# A minibinder against a DUF1659 domain-containing protein

The starting design is a 91-residue minibinder that lays its second and third helices against a DUF1659 domain-containing protein from Eubacteriales. All structures and outcomes here come from computation; none has been measured.

Target: MTVAVAPLNSVLVVVYQAGLTALGAPIKRQKSLNYLRFDAAEQAVFDAAHALFNLSQSPVLDVLYRKTFELAEE

Starting binder: MKKLKKLKGELELPKNHEELSEEEFKKKLEAGYEIIKVSPEGAISLLELLEEENIVPAAVGVDSKGNVKVAIDASSSVAKALKALFPEEEN

Structure prediction before any mutation:
């Protein structure tokens, strides 16, 4: 029995510091780009996240590369 | 057949850019803009992100296959980085 794998979605998620609360605690937010080409290189995804957020002066806290697959029996 | 209420109305493009034909996008390529091609669903997140980052696309349009094309100044490091994530022709 063989499992088939079908790509469904590829997402870049950037977690960044959007500001501080009145008490000085960091406010974290996420932005995402959906429906990337499924075979985008991880280096390209990482570089894009930082290029986007270097312009905004918001510190990048995490970069997530999320892929969703459908699994089915052949 | 009436197509007055197309899916494009749901995208609602930002006011600071102009829709261009494919011929006009060819001119942008010759002038040194980067053209990013993305599905309509992906375009929503892309354009929203560009607006929040104060990146104004030079042009936005839809090609004959229904993909959204976004022209960005080629000197921008952001344009190069984004192109690596979306273009079909990269494969």
């Amino acid at each position: 029995m063989t499992v088939a794998v079908a790509p469904l979605n590829s997402v870049l998620v950037v977690v960044y510091q959007a500001g501080l609360t009145a008490l000085g605690a960091p406010i974290k937010r996420q932005k995402s780009l959906n429906y990337l080409r499924f075979d985008a290189a991880e280096q390209a995804v990482f570089d894009a996240a930082h290029a986007l957020f270097n312009l905004s002066q918001s510190p990048v806290l995490d970069v997530l590369y999320r892929k969703t697959f459908e699994l089915a029996e052949e | 057949m009436k197509k007055l209420k197309k899916l494009k109305g749901e995208l609602e493009l930002p006011k600071n850019h102009e829709e261009l034909s494919e011929e006009e996008f060819k001119k942008k390529l010759e002038a040194g803009y980067e053209i990013i091609k993305v599905s309509p669903e992906g375009a929503i997140s892309l354009l929203e992100l560009l607006e929040e980052e104060n990146i104004v696309p030079a042009a936005v349009g839809v090609d004959s296959k229904g993909n959204v094309k976004v022209a960005i100044d080629a000197s921008s490091s952001v344009a190069k980085a984004l192109k690596a994530l979306f273009p079909e022709e990269e494969n």

Binder helix 2 follows the target strand from K31 to N34, with binder E52 and E53 both forming salt bridges to target K31. Helix 3 rests its V78, A81, L82 and L85 on the target's helical face, from A44 to L55. Each variant is compared with the incumbent, the best design so far.

## Helix 2 and the following loop

G42->A + E53->L ranks far higher than the start and becomes the incumbent. Binder A42 settles against target Y35, which the glycine only grazed. Binder L53 trades the K31 salt bridge for contact with target L52 and F53. Both edits plausibly bury more nonpolar surface, and alanine also suits a helix better than glycine, but this variant cannot divide the credit.

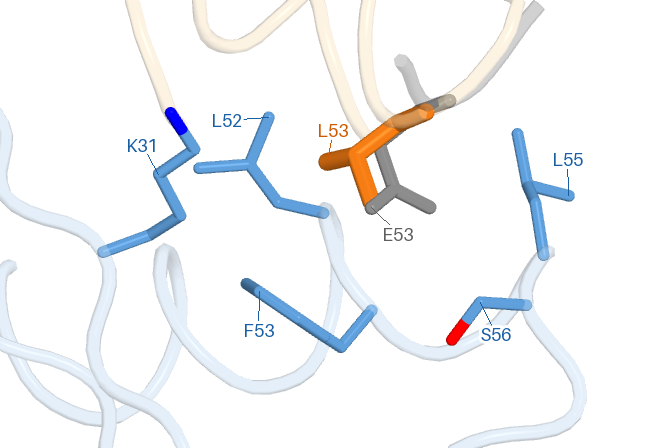
Binder E53->L near target K31, L52 and F53, with the old side chain gray, the new one orange and target residues blue. Only one of the repeated predictions is pictured each time, with dashes for its possible hydrogen bonds; some don't hold up in repeat predictions, and the text doesn't count them.

A42->I + L50->F scores below the incumbent. Binder I42 still meets target Y35, and F50 stays as marginal to target L52 as the leucine was. The extra bulk gains little at either site, while binder S45 loses its packing against target N34.

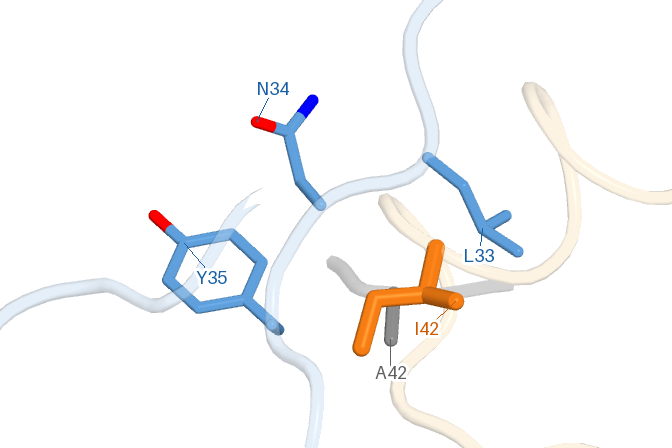
Binder A42->I beside target L33, N34 and Y35.

L49->K + I55->M + A84->P ranks far lower. Binder K49 gives up the leucine's contacts with target K31 and L33 to hydrogen-bond with the target's S32 backbone. Binder M55 and P84 reach target L55 and A44, respectively. A new charge near target K31 and a proline within helix 3 are both reasonable suspects.

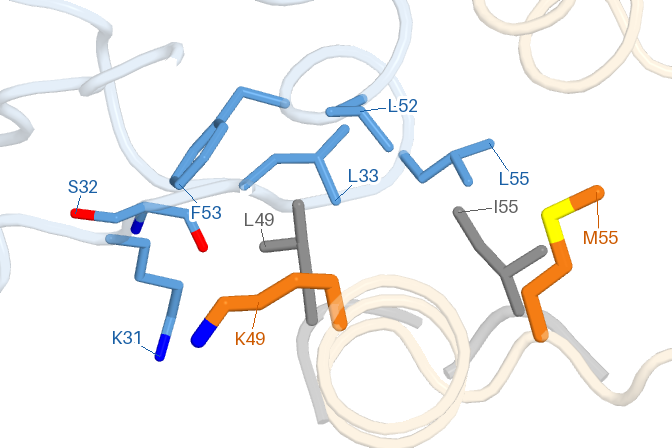
Binder L49->K + I55->M with target K31, S32, L33 and L55.

V56->K ranks level with the incumbent and is not kept. Neither side chain makes lasting contact with the target, which probably explains the indifference.

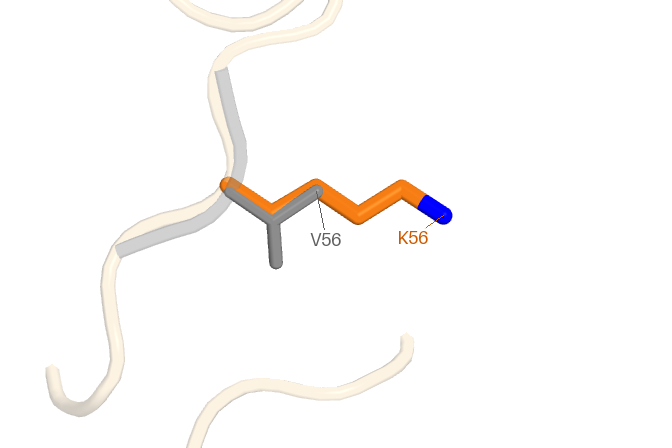
Binder V56->K, with no target residue close enough to draw.

With L53->P + I55->F + A84->V, the design scores lower. Binder P53 touches target F53 and S56 but loses target L52, F55 finds no stable partner, and V84 remains peripheral. Proline may disturb the end of helix 2, though the other edits could contribute.

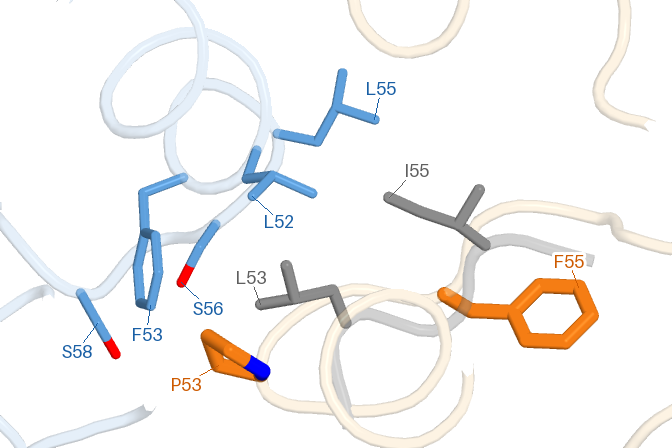
Binder L53->P + I55->F near target L52, F53, L55 and S56.

## The middle of the interface and its rim

L82->N ranks far lower. Binder L82 sits against target L52, and with asparagine the model cannot place the binder reliably. A polar amide seems a poor substitute in this hydrophobic patch.

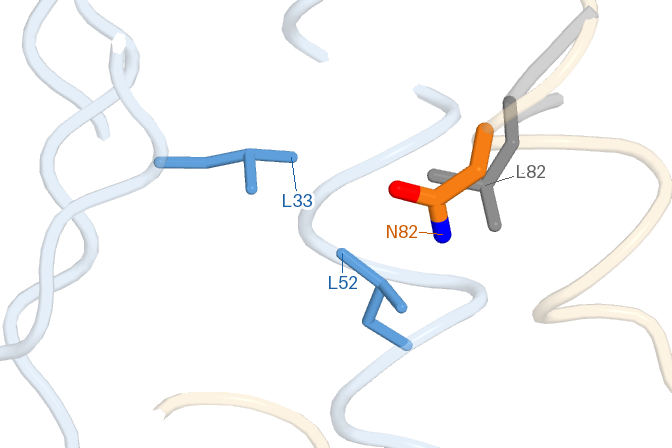
Binder L82->N beside target L33 and L52.

L46->A also scores below the incumbent. The binder's leucine lies against target L33, whereas alanine hardly reaches it. Shortening the side chain likely leaves that surface underpacked.

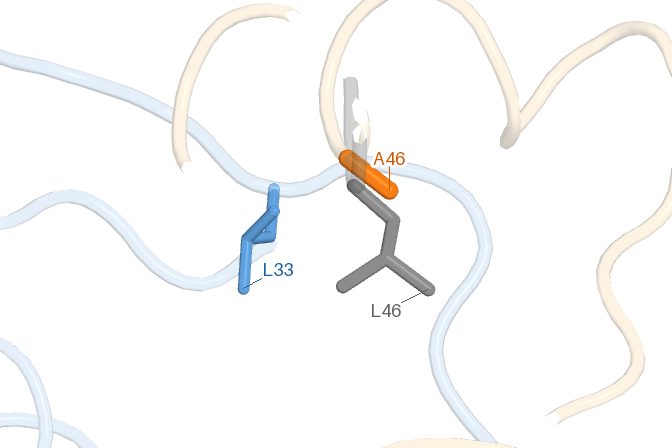
Binder L46->A opposite target L33.

The pair E41->D + A84->I ranks lower. Binder D41 keeps the contact with target Y35. Binder I84 now leans on target A44, while binder L85 loses A44 and picks up target L12. Isoleucine may be displacing its neighbor, but the aspartate's effect cannot be separated out.

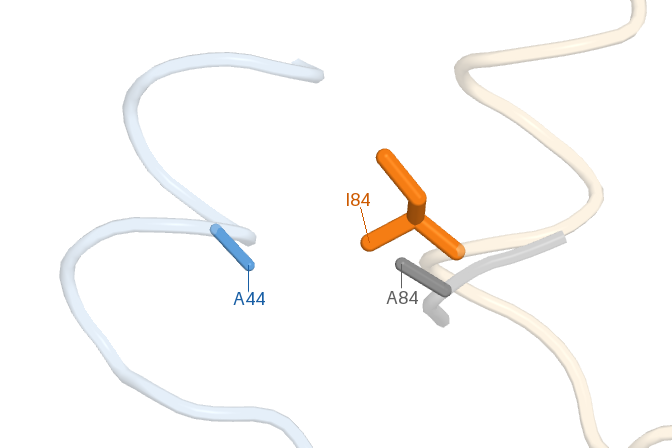
Binder A84->I next to target A44.

A81->S scores lower. Both binder side chains touch target A48, so the contacts alone do not explain the drop. A hydroxyl may be unwelcome against that methyl group, and serine is a poorer helix former.

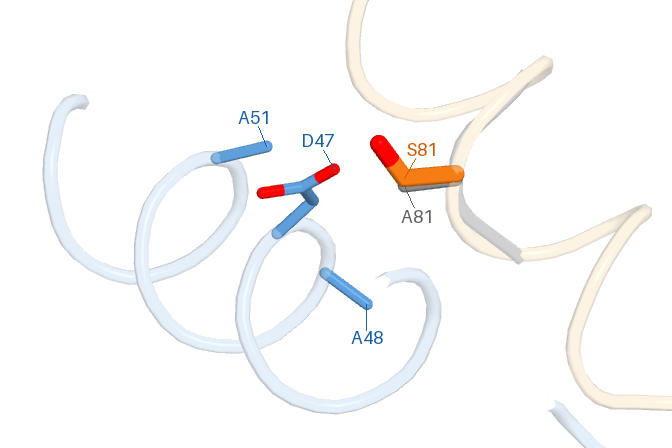
Binder A81->S facing target D47, A48 and A51.

A42->E + S77->Y lands far below the incumbent. Binder E42 retains target Y35, and Y77 makes fuller contact with target A51 than serine did. No lost contact accounts for this result; a charge at 42 or a bulky ring at 77 might fit poorly.

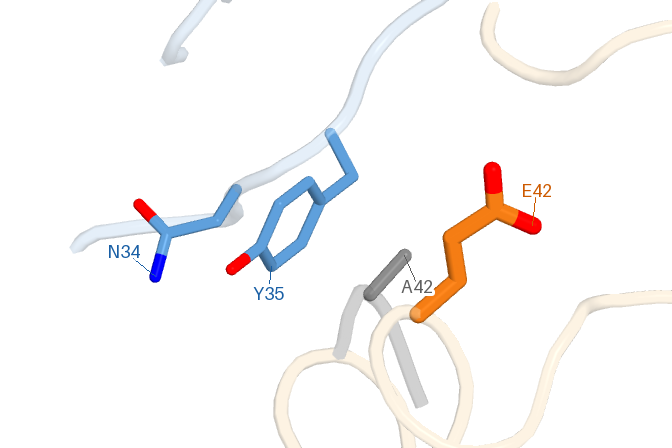
Binder A42->E beside target N34 and Y35.

A81->D ranks lower. Binder D81 still touches target A48, but puts a carboxylate on a nonpolar spot close to target D47. Together with the serine result, this suggests that short polar side chains are disfavored here.

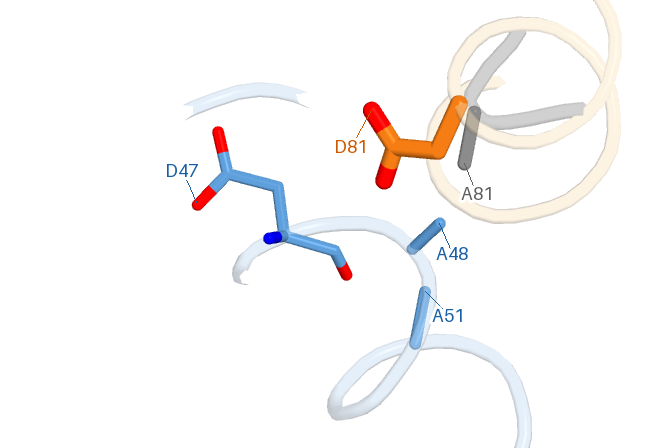
Binder A81->D facing target D47, A48 and A51.

## Helix 3 and the flanking positions

A74->I scores above the incumbent and replaces it. In this binder loop, alanine has no persistent target contact and isoleucine only brushes target L55. Elsewhere, binder V78 shifts from target L52 to L55, and binder E52 gains packing and a hydrogen bond with target Y16. The benefit may be a subtle reseating, although that hydrogen bond also appears in lower-ranked variants.

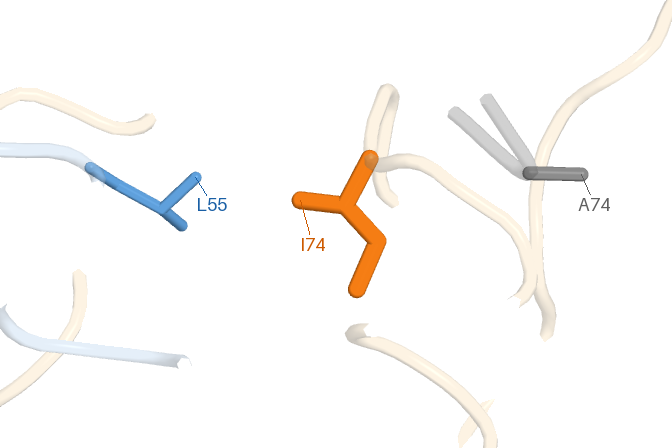
Binder A74->I near target L55, with the old binder laid onto the new pose.

A31->E + E41->K + A81->K ranks higher again, and all three edits carry forward. Binder position 31 stays away from the target, and K41 meets target Y35 as the glutamate did. Binder K81 extends the contact from target A48 to D47. Lysine's hydrocarbon stem could cover the alanine while its charge complements the aspartate, but no edit is isolated here.

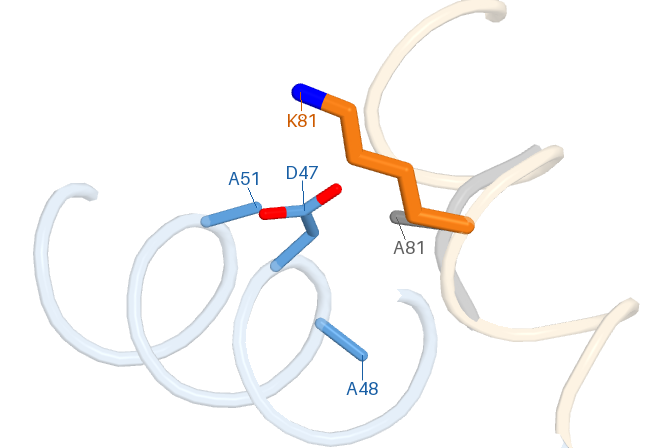
Binder A81->K alongside target D47, A48 and A51.

L85->E scores far lower. Binder E85 keeps the leucine's neighbors, target L36, A44, V45 and A48, along with the backbone hydrogen bond to target R37. With those contacts preserved, the likely cost is burying a charge in a hydrophobic pocket.

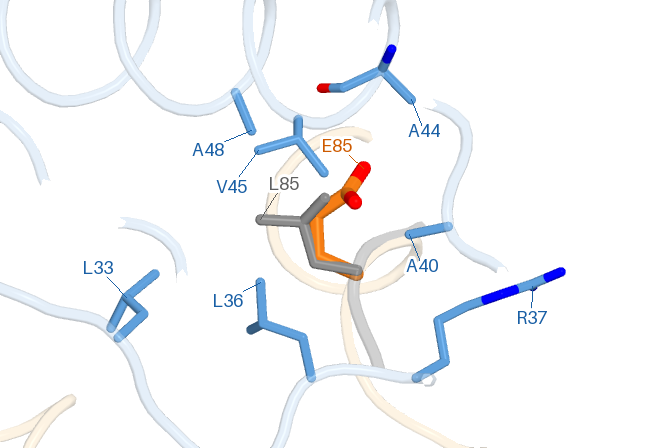
Binder L85->E among target L36, R37, A44, V45 and A48.

Restoring two original residues with K41->E + L53->E ranks far lower. Binder position 41 touches target Y35 either way. Binder E53 keeps target F53 and hydrogen-bonds to target S56, but loses target L52. This fits the earlier hint that leucine suits position 53, though the charge reversal at 41 may matter too.

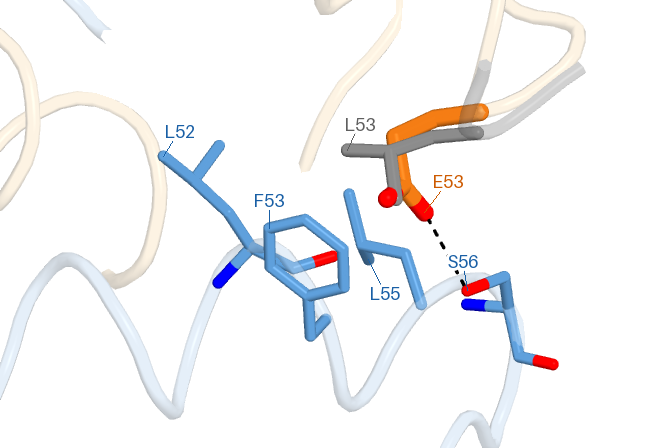
Binder L53->E near target L52, F53, L55 and S56.

E52->K + L85->W falls far below the incumbent, and the predicted binding arrangement becomes uncertain. Binder E52 had engaged target Y16 and K31, so lysine could repel the latter. Tryptophan may also be too large for the pocket that binder L85 fills. Either could be responsible.

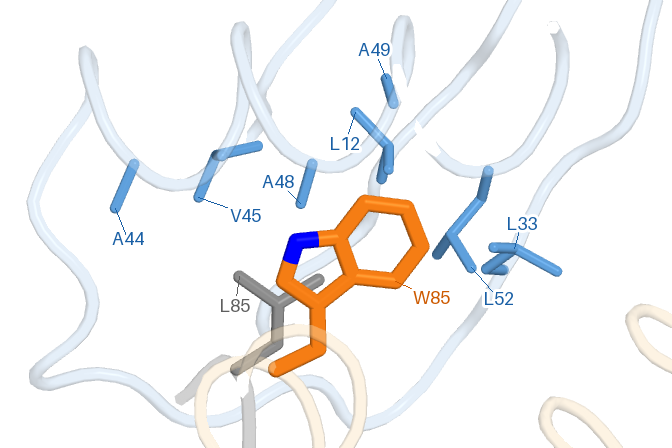
Binder L85->W with target L33, A44, V45, A48 and L52.

K81->L scores about the same, so lysine stays. Binder L81 reaches the same target residues, D47 and A48. Positive charge therefore looks dispensable here, and the aliphatic length the two share may be what counts.

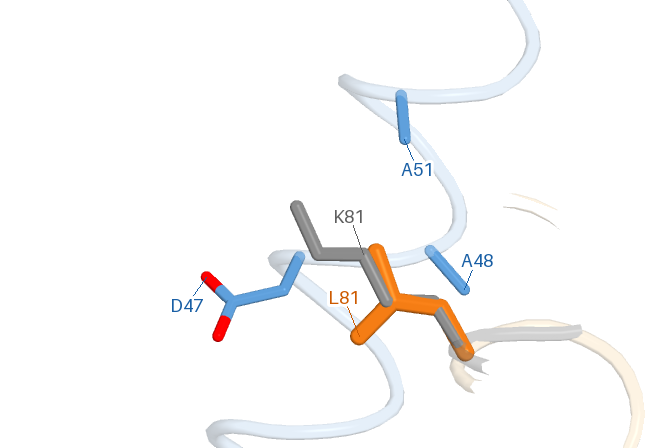
Binder K81->L alongside target D47, A48 and A51.

P87->Q ranks lower. The binder's proline rests against target R37, while Q87 makes a hydrogen bond to it through the binder backbone. Losing the ring's packing and its restraint on the loop may outweigh that bond.

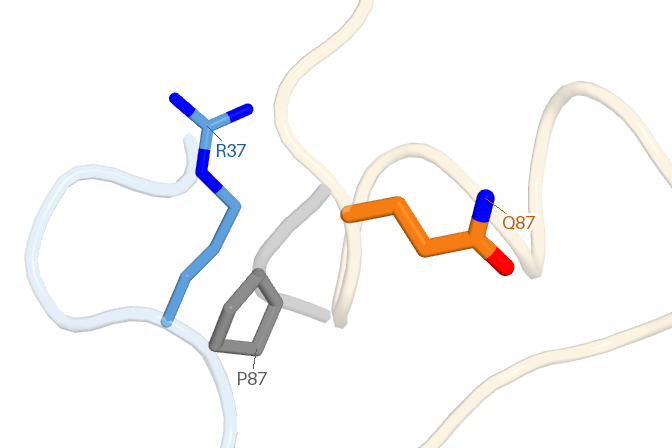
Binder P87->Q beside target R37.

## The complete interface

The best design overall carries A31->E + E41->K + G42->A + E53->L + A74->I + A81->K. It ranks far above the start, and its interface is predicted with confidence.

Final binder: MKKLKKLKGELELPKNHEELSEEEFKKKLEEGYEIIKVSPKAAISLLELLEELNIVPAAVGVDSKGNVKVAIDISSSVAKKLKALFPEEEN

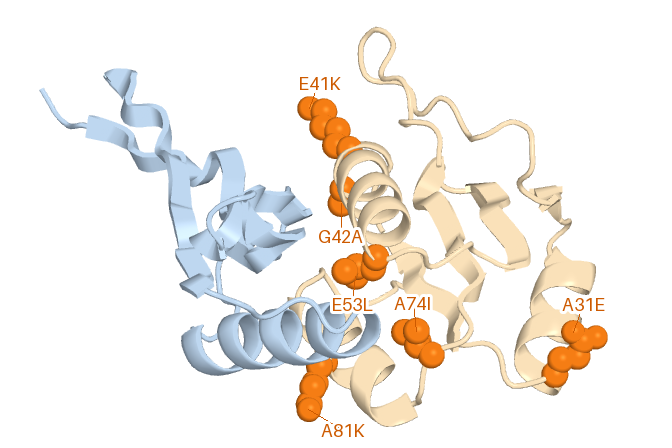
The whole final complex, with the target pale blue, the binder pale orange and side chains that differ from the start as orange spheres.

The predictions favor a leucine-rich binder surface. The clearest evidence is for binder L85 in the pocket of target L36, A44, V45 and A48, binder L82 on target L52, and binder L46 on target L33. Binder L53 over target L52 and F53, and binder L49 along target K31 and L33, look useful too, though they only change alongside other positions. Binder V78 and F86 extend this surface but are never varied.

Around the edge, the models prefer lysine or leucine at binder 81, isoleucine at 74 and proline at 87. More tentatively, they favor alanine at binder 42 against target Y35 and glutamate at binder 52 near target Y16 and K31. Binder S45 hydrogen-bonds to the target's N34 backbone in both the starting and final designs.

The predictions argue against polar or charged replacements for the central leucines, shrinking binder 46, and short polar residues at binder 81. Variants that put proline into a helix or enlarge binder 84 also rank lower, always with other edits present. On this target, a new hydrogen bond does not appear to make up for lost hydrophobic packing.